# Design review: a nanobody against ribonuclease P protein

The target is the ribonuclease P protein component from Prevotellaceae.

Target sequence: MSEQKTFTLPKQERLCSRTLIEQLFLGHSQHKKEWPVRVVYQVVKRKDEDDAQAEVLMSVSKRYFKRAVKRNLVKRQLRESYRLHKAILTDVLALHPDTKILIAFIWLSGQTYDSVKVEKAVKAALEKIVDSLEQ

Starting nanobody, numbered sequentially along the chain: QVQLVESGGGLVQAGDSLRLSCAASGLTSDIYTMGWFRQAPGREREFVASIILDLDLQYGTDSVKGRFAISRDNAKNTMYLQMNSLKPEDTAVYYCAASRGFTLRSGYQYWGQGTQVTVSS

Predicted complex (target, then binder):
């Protein structure tokens, strides 16, 4: 797998606010599953033009992988997959400039997969999110 | 089989501290949230505090924020509730609970039998 570009999300696209993370898990969020990934997401108010359209976090639990090398591999796959396909979501959000979406990508499997499989799951999850927004 | 057993309850005076334990066995990989609830006589069971395990994200109801905290010993499969600055209003049976969901306040499927905490004035 080639990793020629950065694997980090820009700081403004990273979901880091304790308050927003709590809000995401307090019971008004939607859930979609595209195995081996679950997404938990919620639409919120976007402050201004400098605010991001979407903020994301990637969760890979120690319960699935005791070794950090495997957890970091999976996190890198998730971030790259999101980076490559986030336009699916952000193109739709451009039509709603006063809204922002919070997303947690949660890994569900005790094994690793090749990057193509992870990419397909992330892309499909983003498509499900967009579909739910248009209803 | 998920089993949760609480211990550490007792009688204490207002202002005291107490630490409850929840010994967990049979936790499956689809348990994502653990929490504490309490029930005073004649009242409905209410949420106290919880943690989403994968995120290490804690949340407590307003009446306990700053006074109660969750900690864990993963080697012992034990969750703790540290209760400081106890008030008579904290008197209740305390229950440990577990959920297959990623929700902080509700949707718990597994419950312990409870441990009594009594706070005298």
């Amino acid at each position: 797998m080639s990793e020629q570009k950065t694997f980090t999300l820009p700081k403004q696209e990273r979901l880091c606010s304790r308050t927003l993370i709590e809000q995401l898990f307090l019971g008004h969020s939607q859930h979609k599953k595209e195995w081996p990934v679950r997404v938990v997401y919620q639409v919120v108010k976007r402050k201004d033009e400098d605010d991001a359209q979407a903020e994301v976090l990637m969760s890979v639990s120690k319960r699935y992988f005791k070794r950090a090398v495997k957890r970091n591999l999976v996190k890198r796959q998730l971030r790259e997959s999101y980076r490559l396909h986030k336009a699916i979501l952000t193109d739709v959000l451009a039509l709603h400039p006063d809204t922002k979406i919070l997303i947690a990508f949660i890994w569900l499997s005790g094994q690793t997969y090749d990057s193509v499989k992870v990419e397909k799951a992330v892309k499909a999850a983003l498509e499900k999110i967009v579909d739910s927004l248009e209803q | 089989q998920v089993q949760l057993v609480e211990s550490g309850g007792g009688l204490v005076q207002a202002g005291d501290s107490l630490r409850l334990s929840c010994a967990a066995s049979g936790l499956t990989s689809d348990i994502y949230t653990m929490g504490w609830f309490r029930q005073a006589p004649g009242r409905e069971r209410e949420f106290v505090a919880s943690i989403i395990l994968d995120l290490d994200l804690q949340y407590g109801t307003d009446s306990v924020k700053g006074r109660f905290a969750i900690s864990r010993d993963n080697a012992k499969n034990t969750m703790y509730l540290q209760m400081n600055s106890l008030k008579p209003e904290d008197t209740a049976v305390y229950y440990c609970a577990a959920s297959r969901g990623f929700t902080l306040r509700s949707g718990y499927q597994y419950w312990g039998q409870g441990t009594q905490v009594t706070v005298s004035s």

All structures and effects on binding described here were computed, and none was measured in an experiment.

## CDR2 and the target surface around R18 and F25

The first trial was Q58T, at a CDR2 residue whose backbone hydrogen-bonded to the target's R18. With this change, the binder's predicted hold loosened sharply. No reliable pose emerged, and since threonine could in principle keep a backbone bond, the cause was unclear.

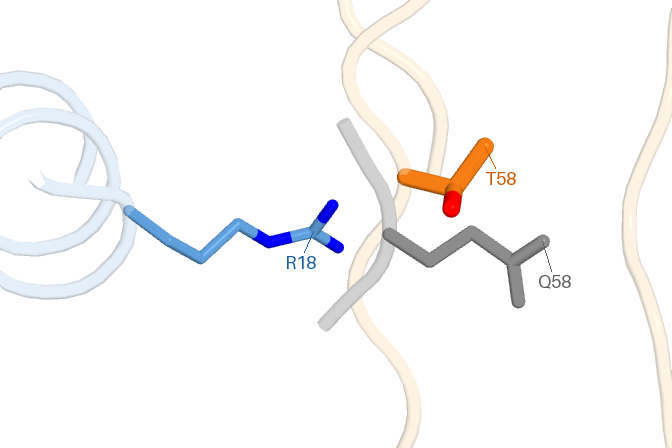
Q58T beside the target's R18, with the old side chain in gray, the new one in orange and target residues in blue. Here and below, any dashes link polar atoms that lie close in one sampled model; some don't hold up in repeat predictions, and the text doesn't count them.

D54W replaced a CDR2 aspartate that formed a salt bridge with the target's R63 and both packed against and hydrogen-bonded to its S61. The prediction flagged a large affinity loss. The variant could not be placed with confidence. Tryptophan cannot supply the negative charge that pairs with arginine, and its bulk probably added to the cost.

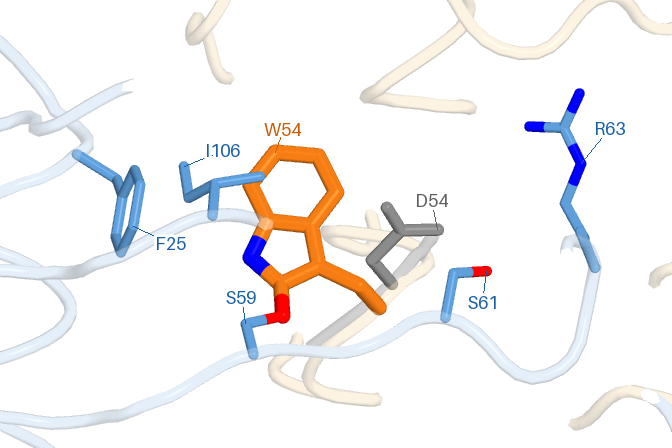
D54W with the target's S59, S61, R63 and I106.

L55I altered a CDR2 leucine resting on the target's F25. Its predicted affinity came out behind the baseline, which was still the starting design. The pose was again uncertain. Both side chains are equally large and greasy, so isoleucine's branch next to the backbone may have been the difficulty.

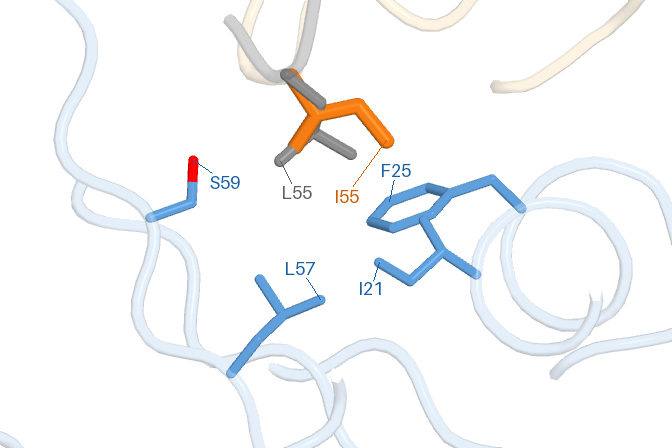
L55I near the target's I21, F25, L57 and S59.

I52L made the reverse swap at another CDR2 residue packed against the target's F25. Taken on its own, it appeared to favor binding in the model, and it became the baseline. Leucine kept the F25 contact, while the binder's L55 gained packing against the target's S59. Moving the branch outward plausibly let the loop settle more closely without adding volume.

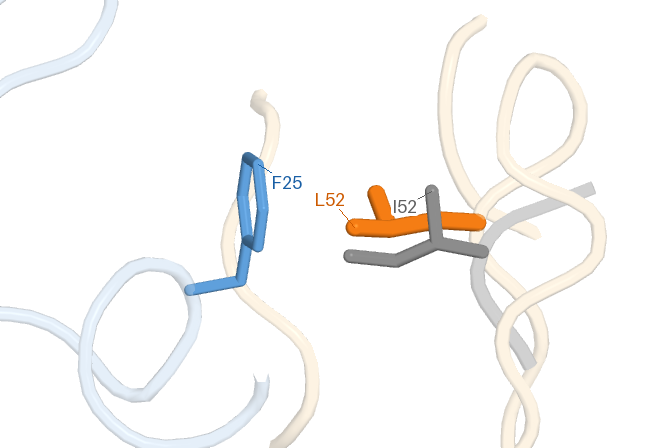
I52L beside the target's F25.

L57F changed the binder's CDR2 leucine lying against R18 and E22 in a target helix. It left a weaker predicted binder. Phenylalanine touched both residues and I21 as well, so the broader contact brought no benefit. A flat, rigid ring may fit this helix face less well than leucine.

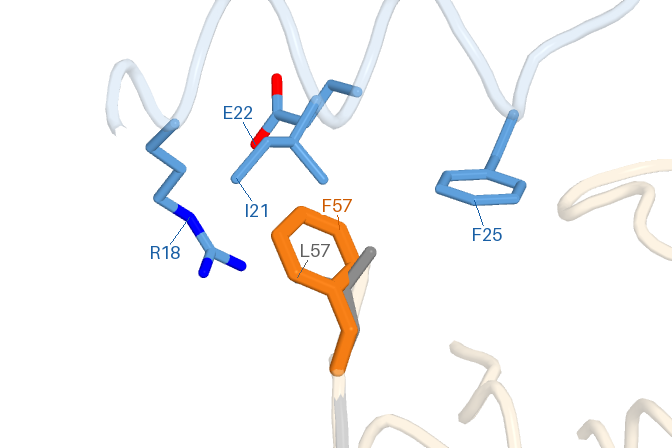
The binder's L57F with the target's R18, I21, E22 and F25.

Q58T was then tried on the I52L baseline, where the glutamine's backbone still bonded to the target's R18. The variant lost predicted affinity. This time a pose was available: threonine kept the backbone bond and added another hydrogen bond to R18, and the binder's L104 gained contact with the target's E22. These gains did not explain the loss, though threonine's branching may have strained the local backbone.

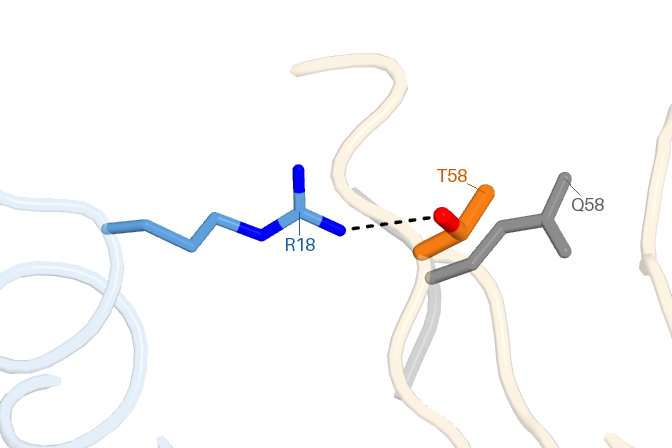
Q58T and the target's R18.

## CDR1 and the target loop at R63

Y32W replaced a CDR1 tyrosine that only grazed the target's R63 and L108 in this baseline. The modelled hold on the target loosened greatly. Tryptophan packed against L108 but no longer reached R63, suggesting that the larger ring sat poorly between them.

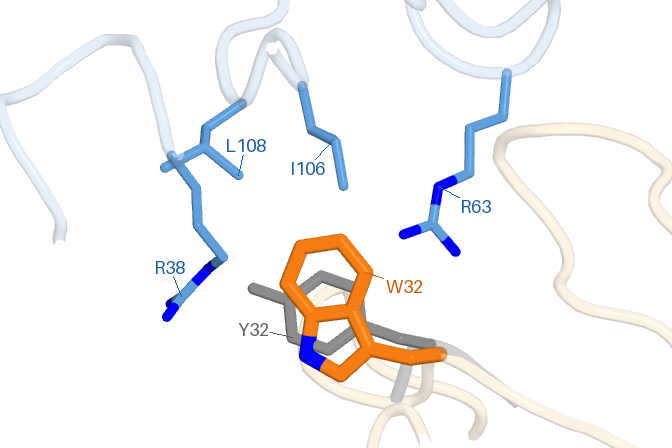
Y32W with the target's R38, R63, I106 and L108.

I31S altered the adjacent binder residue, whose backbone hydrogen-bonded to the target's R63. The calculation flagged a steep drop in affinity. Serine made only faint contact with R63 and L108. The binder's D30 took over the backbone bond to R63, and its L55 lost contact with the target's S59. Isoleucine's bulk may have helped keep CDR1 in position, even though its bond came from the backbone.

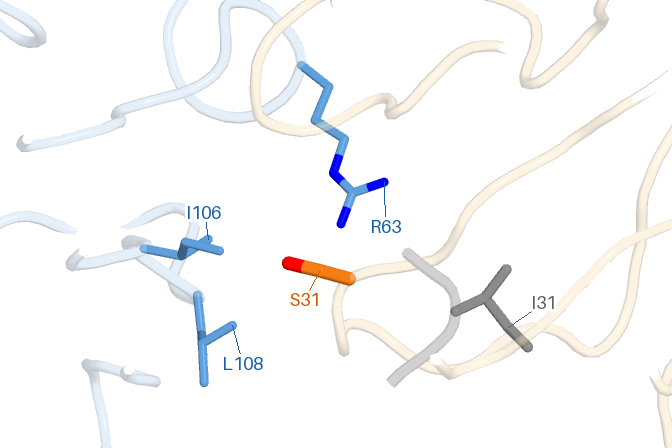
I31S near the target's R63, I106 and L108, with the old binder overlaid on the new pose.

## CDR3 and the target's F25

F102L changed a CDR3 phenylalanine packed against the target's F25, R38 and I106. Its predicted affinity came out about even with the baseline, and the change was not kept. Leucine retained F25 and touched the target's H31 in place of R38 and I106. An aromatic ring therefore seemed dispensable if another hydrophobic side chain fitted.

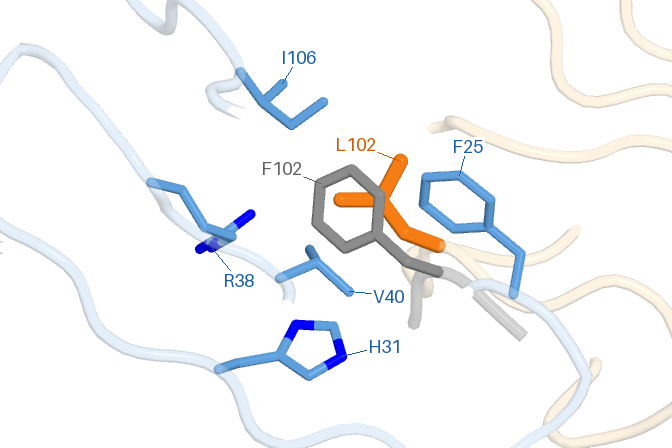
F102L among the target's F25, H31, R38 and I106.

T103R altered the next CDR3 residue, which merely brushed the target's F25 and G27. By itself, the change was predicted to favor binding, and the baseline became I52L+T103R. Arginine touched the same two residues just as lightly, so the contacts offered no explanation.

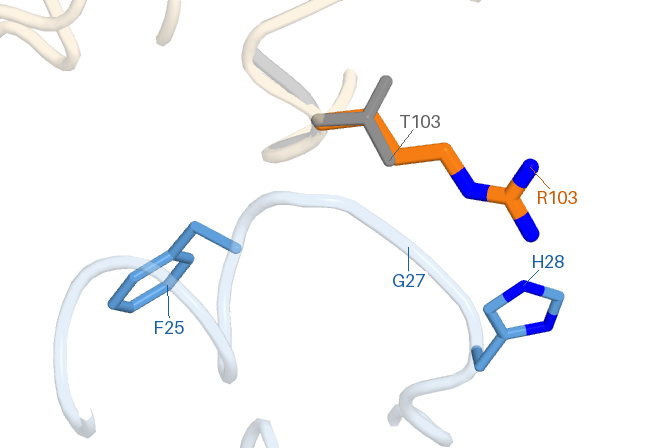
T103R near the target's F25, G27 and H28.

## Across the loops, from the R18 helix to R63

L57H replaced the binder leucine that now packed against the target's R18, I21 and E22. It left a far weaker binder in the prediction. No dependable pose was found. Taken with L57F, this suggested that rings suited the site poorly, and that a polar ring was worse against I21 and the carbon stems of R18 and E22.

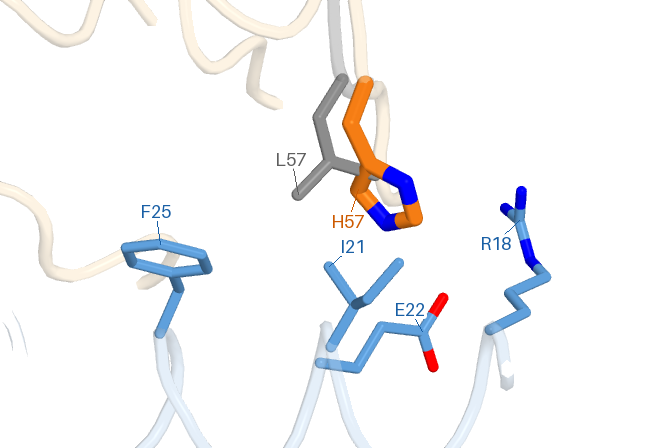
The binder's L57H with the target's R18, I21, E22 and F25.

S29D changed a CDR1 serine whose backbone bonded to the target's R63. The variant lost computed affinity. Aspartate formed no salt bridge, lost the backbone bond and only skimmed the target's R63 and Y64. The binder's Y32 also lost the target's R63, D54 traded its hydrogen bond to S61 for packing on I106, and F102 shifted from H31 to V40. The added charge apparently disturbed the loop's placement without finding a partner.

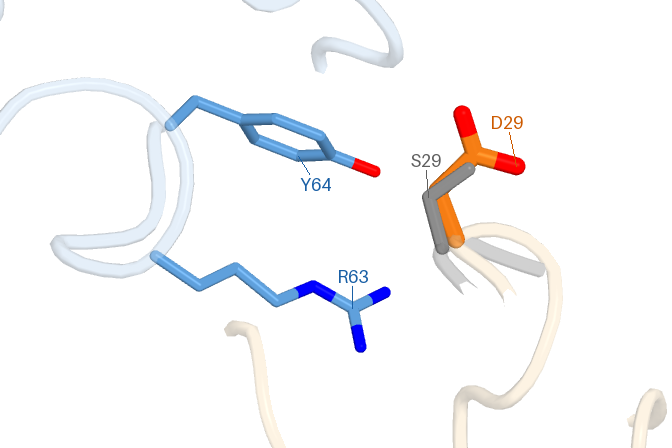
S29D beside the target's R63 and Y64.

F102I returned to the CDR3 phenylalanine, which in this baseline lay against the target's F25, H31, R38 and I106. The predicted hold slackened markedly. Isoleucine kept only F25 and picked up the target's V40. The binder's Y32 moved from the target's R63 to R38, D54 exchanged its S61 bond for contact with I106, and CDR2's hydrophobic packing rearranged. Because leucine had been tolerated, branching near the backbone was a likelier cause than loss of the ring.

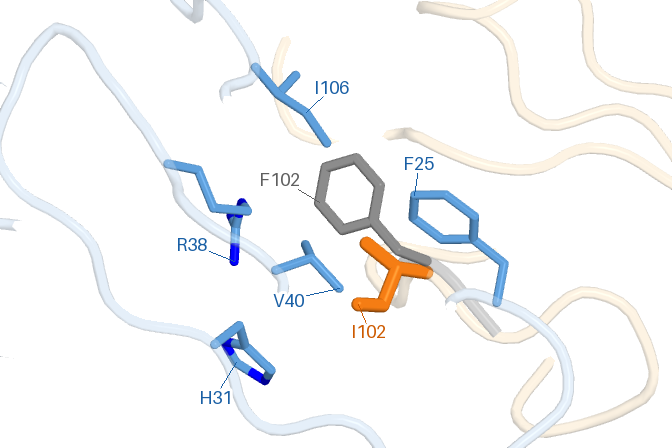
F102I among the target's F25, H31, R38, V40 and I106.

Y32F removed the hydroxyl from the CDR1 tyrosine, by now packed against the target's R63 and L108. The prediction flagged an affinity loss. Phenylalanine kept L108 but lost R63, while the binder's F102 gained the target's V40. As with tryptophan, a more hydrophobic ring seemed to favor L108 at the expense of the arginine.

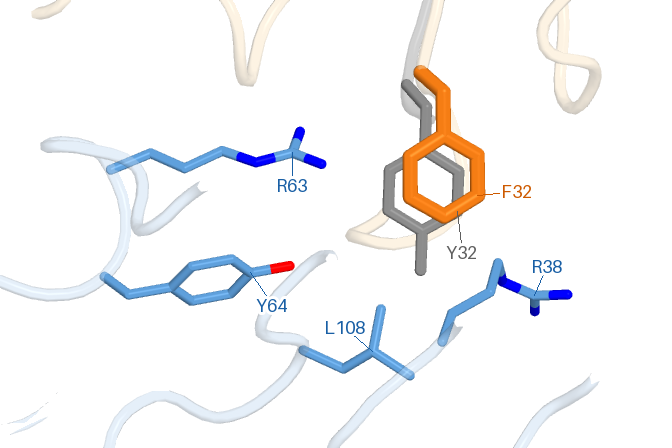
Y32F with the target's R38, R63, Y64 and L108.

Y32H put a smaller ring in place of the same tyrosine against the target's R63 and L108. Its predicted affinity came out ahead, and it joined the baseline. Histidine only lightly touched the target's R63, Y64 and L108. However, the binder's L53 now packed against R63, and its D54 gave up the target's S61 to pack against I106. A compact polar ring may have let CDR2 approach R63, an opportunity the larger rings did not offer.

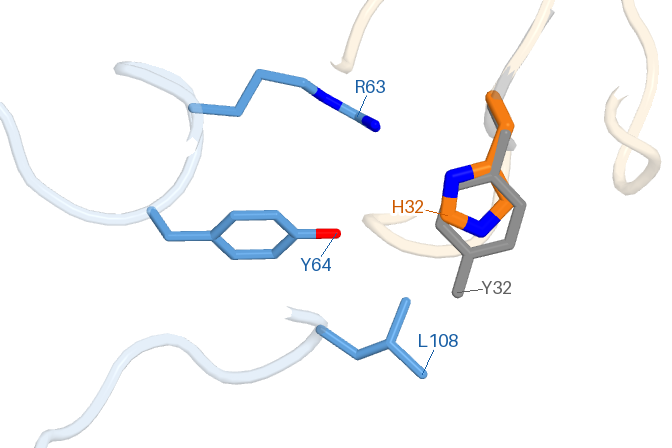
Y32H near the target's R63, Y64 and L108.

L52F enlarged the CDR2 leucine resting on the target's F25. Taken alone, it appeared to disfavor binding strongly in the model. No trustworthy pose resulted. Since both isoleucine and leucine had been accommodated, the ring probably exceeded the available space.

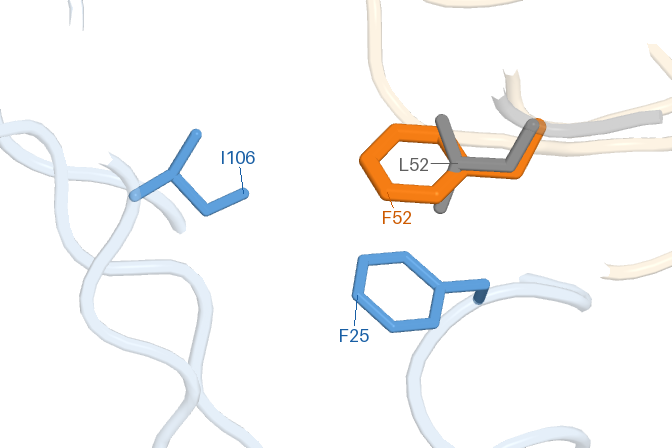
L52F with the target's F25 and I106.

S29L revisited the CDR1 serine with its backbone bond to the target's R63. It left an about equally good predicted binder and was not adopted. Leucine preserved the bond and added packing against the target's R63 and Y64. Alongside S29D, this suggested that keeping the backbone bond mattered more than adding side-chain contact.

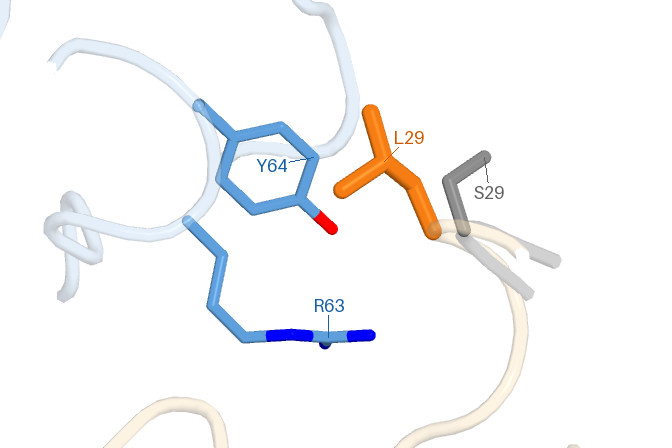
S29L beside the target's R63 and Y64.

## The whole interface

The best design was Y32H+I52L+T103R. Its predicted binding was far better than that of the starting nanobody, and its interface was modelled with confidence.

Final sequence: QVQLVESGGGLVQAGDSLRLSCAASGLTSDIHTMGWFRQAPGREREFVASILLDLDLQYGTDSVKGRFAISRDNAKNTMYLQMNSLKPEDTAVYYCAASRGFRLRSGYQYWGQGTQVTVSS

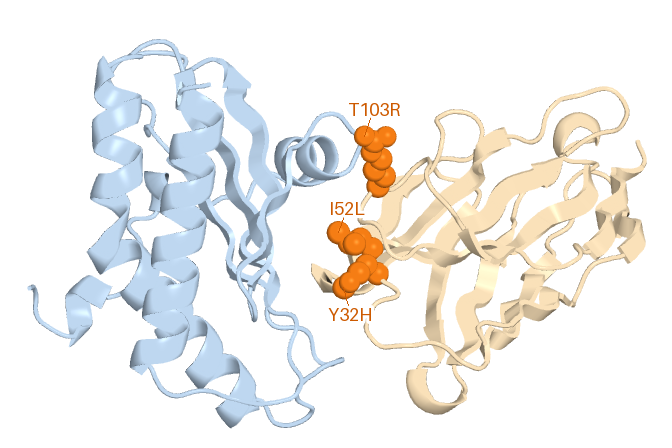
The final complex, with the target in pale blue, the binder in pale orange and the side chains that differ from the start as orange spheres.

## What the predictions favored

The target's F25 was the hydrophobic center of the site, surrounded by the binder's L52, L55, F102 and L104. The predictions favored leucine at binder positions 52 and 55, and phenylalanine or leucine at 102. Isoleucine did worse at all three, and phenylalanine was poorly tolerated at 52. The binder's L104 also made a backbone bond to F25 and joined Y59 and R105 against the target's L26, although none of those three was varied.

Along the target's R18, I21 and E22, the predictions preferred leucine to either ring at binder position 57, and glutamine to threonine at 58.

The target's R63 was the polar anchor, taking a salt bridge from the binder's D54 and backbone bonds from S29 and I31. The predictions favored keeping D54 and I31, with serine or leucine at 29 and histidine at 32. They disfavored aspartate at 29, serine at 31, tryptophan at 54 and large hydrophobic rings at 32. Arginine was preferred at binder position 103, for no visible reason. Overall, the predictions favored side chains of the right shape around F25 and preserved bonds to R63, while extra bulk or extra contacts were no guarantee of a gain.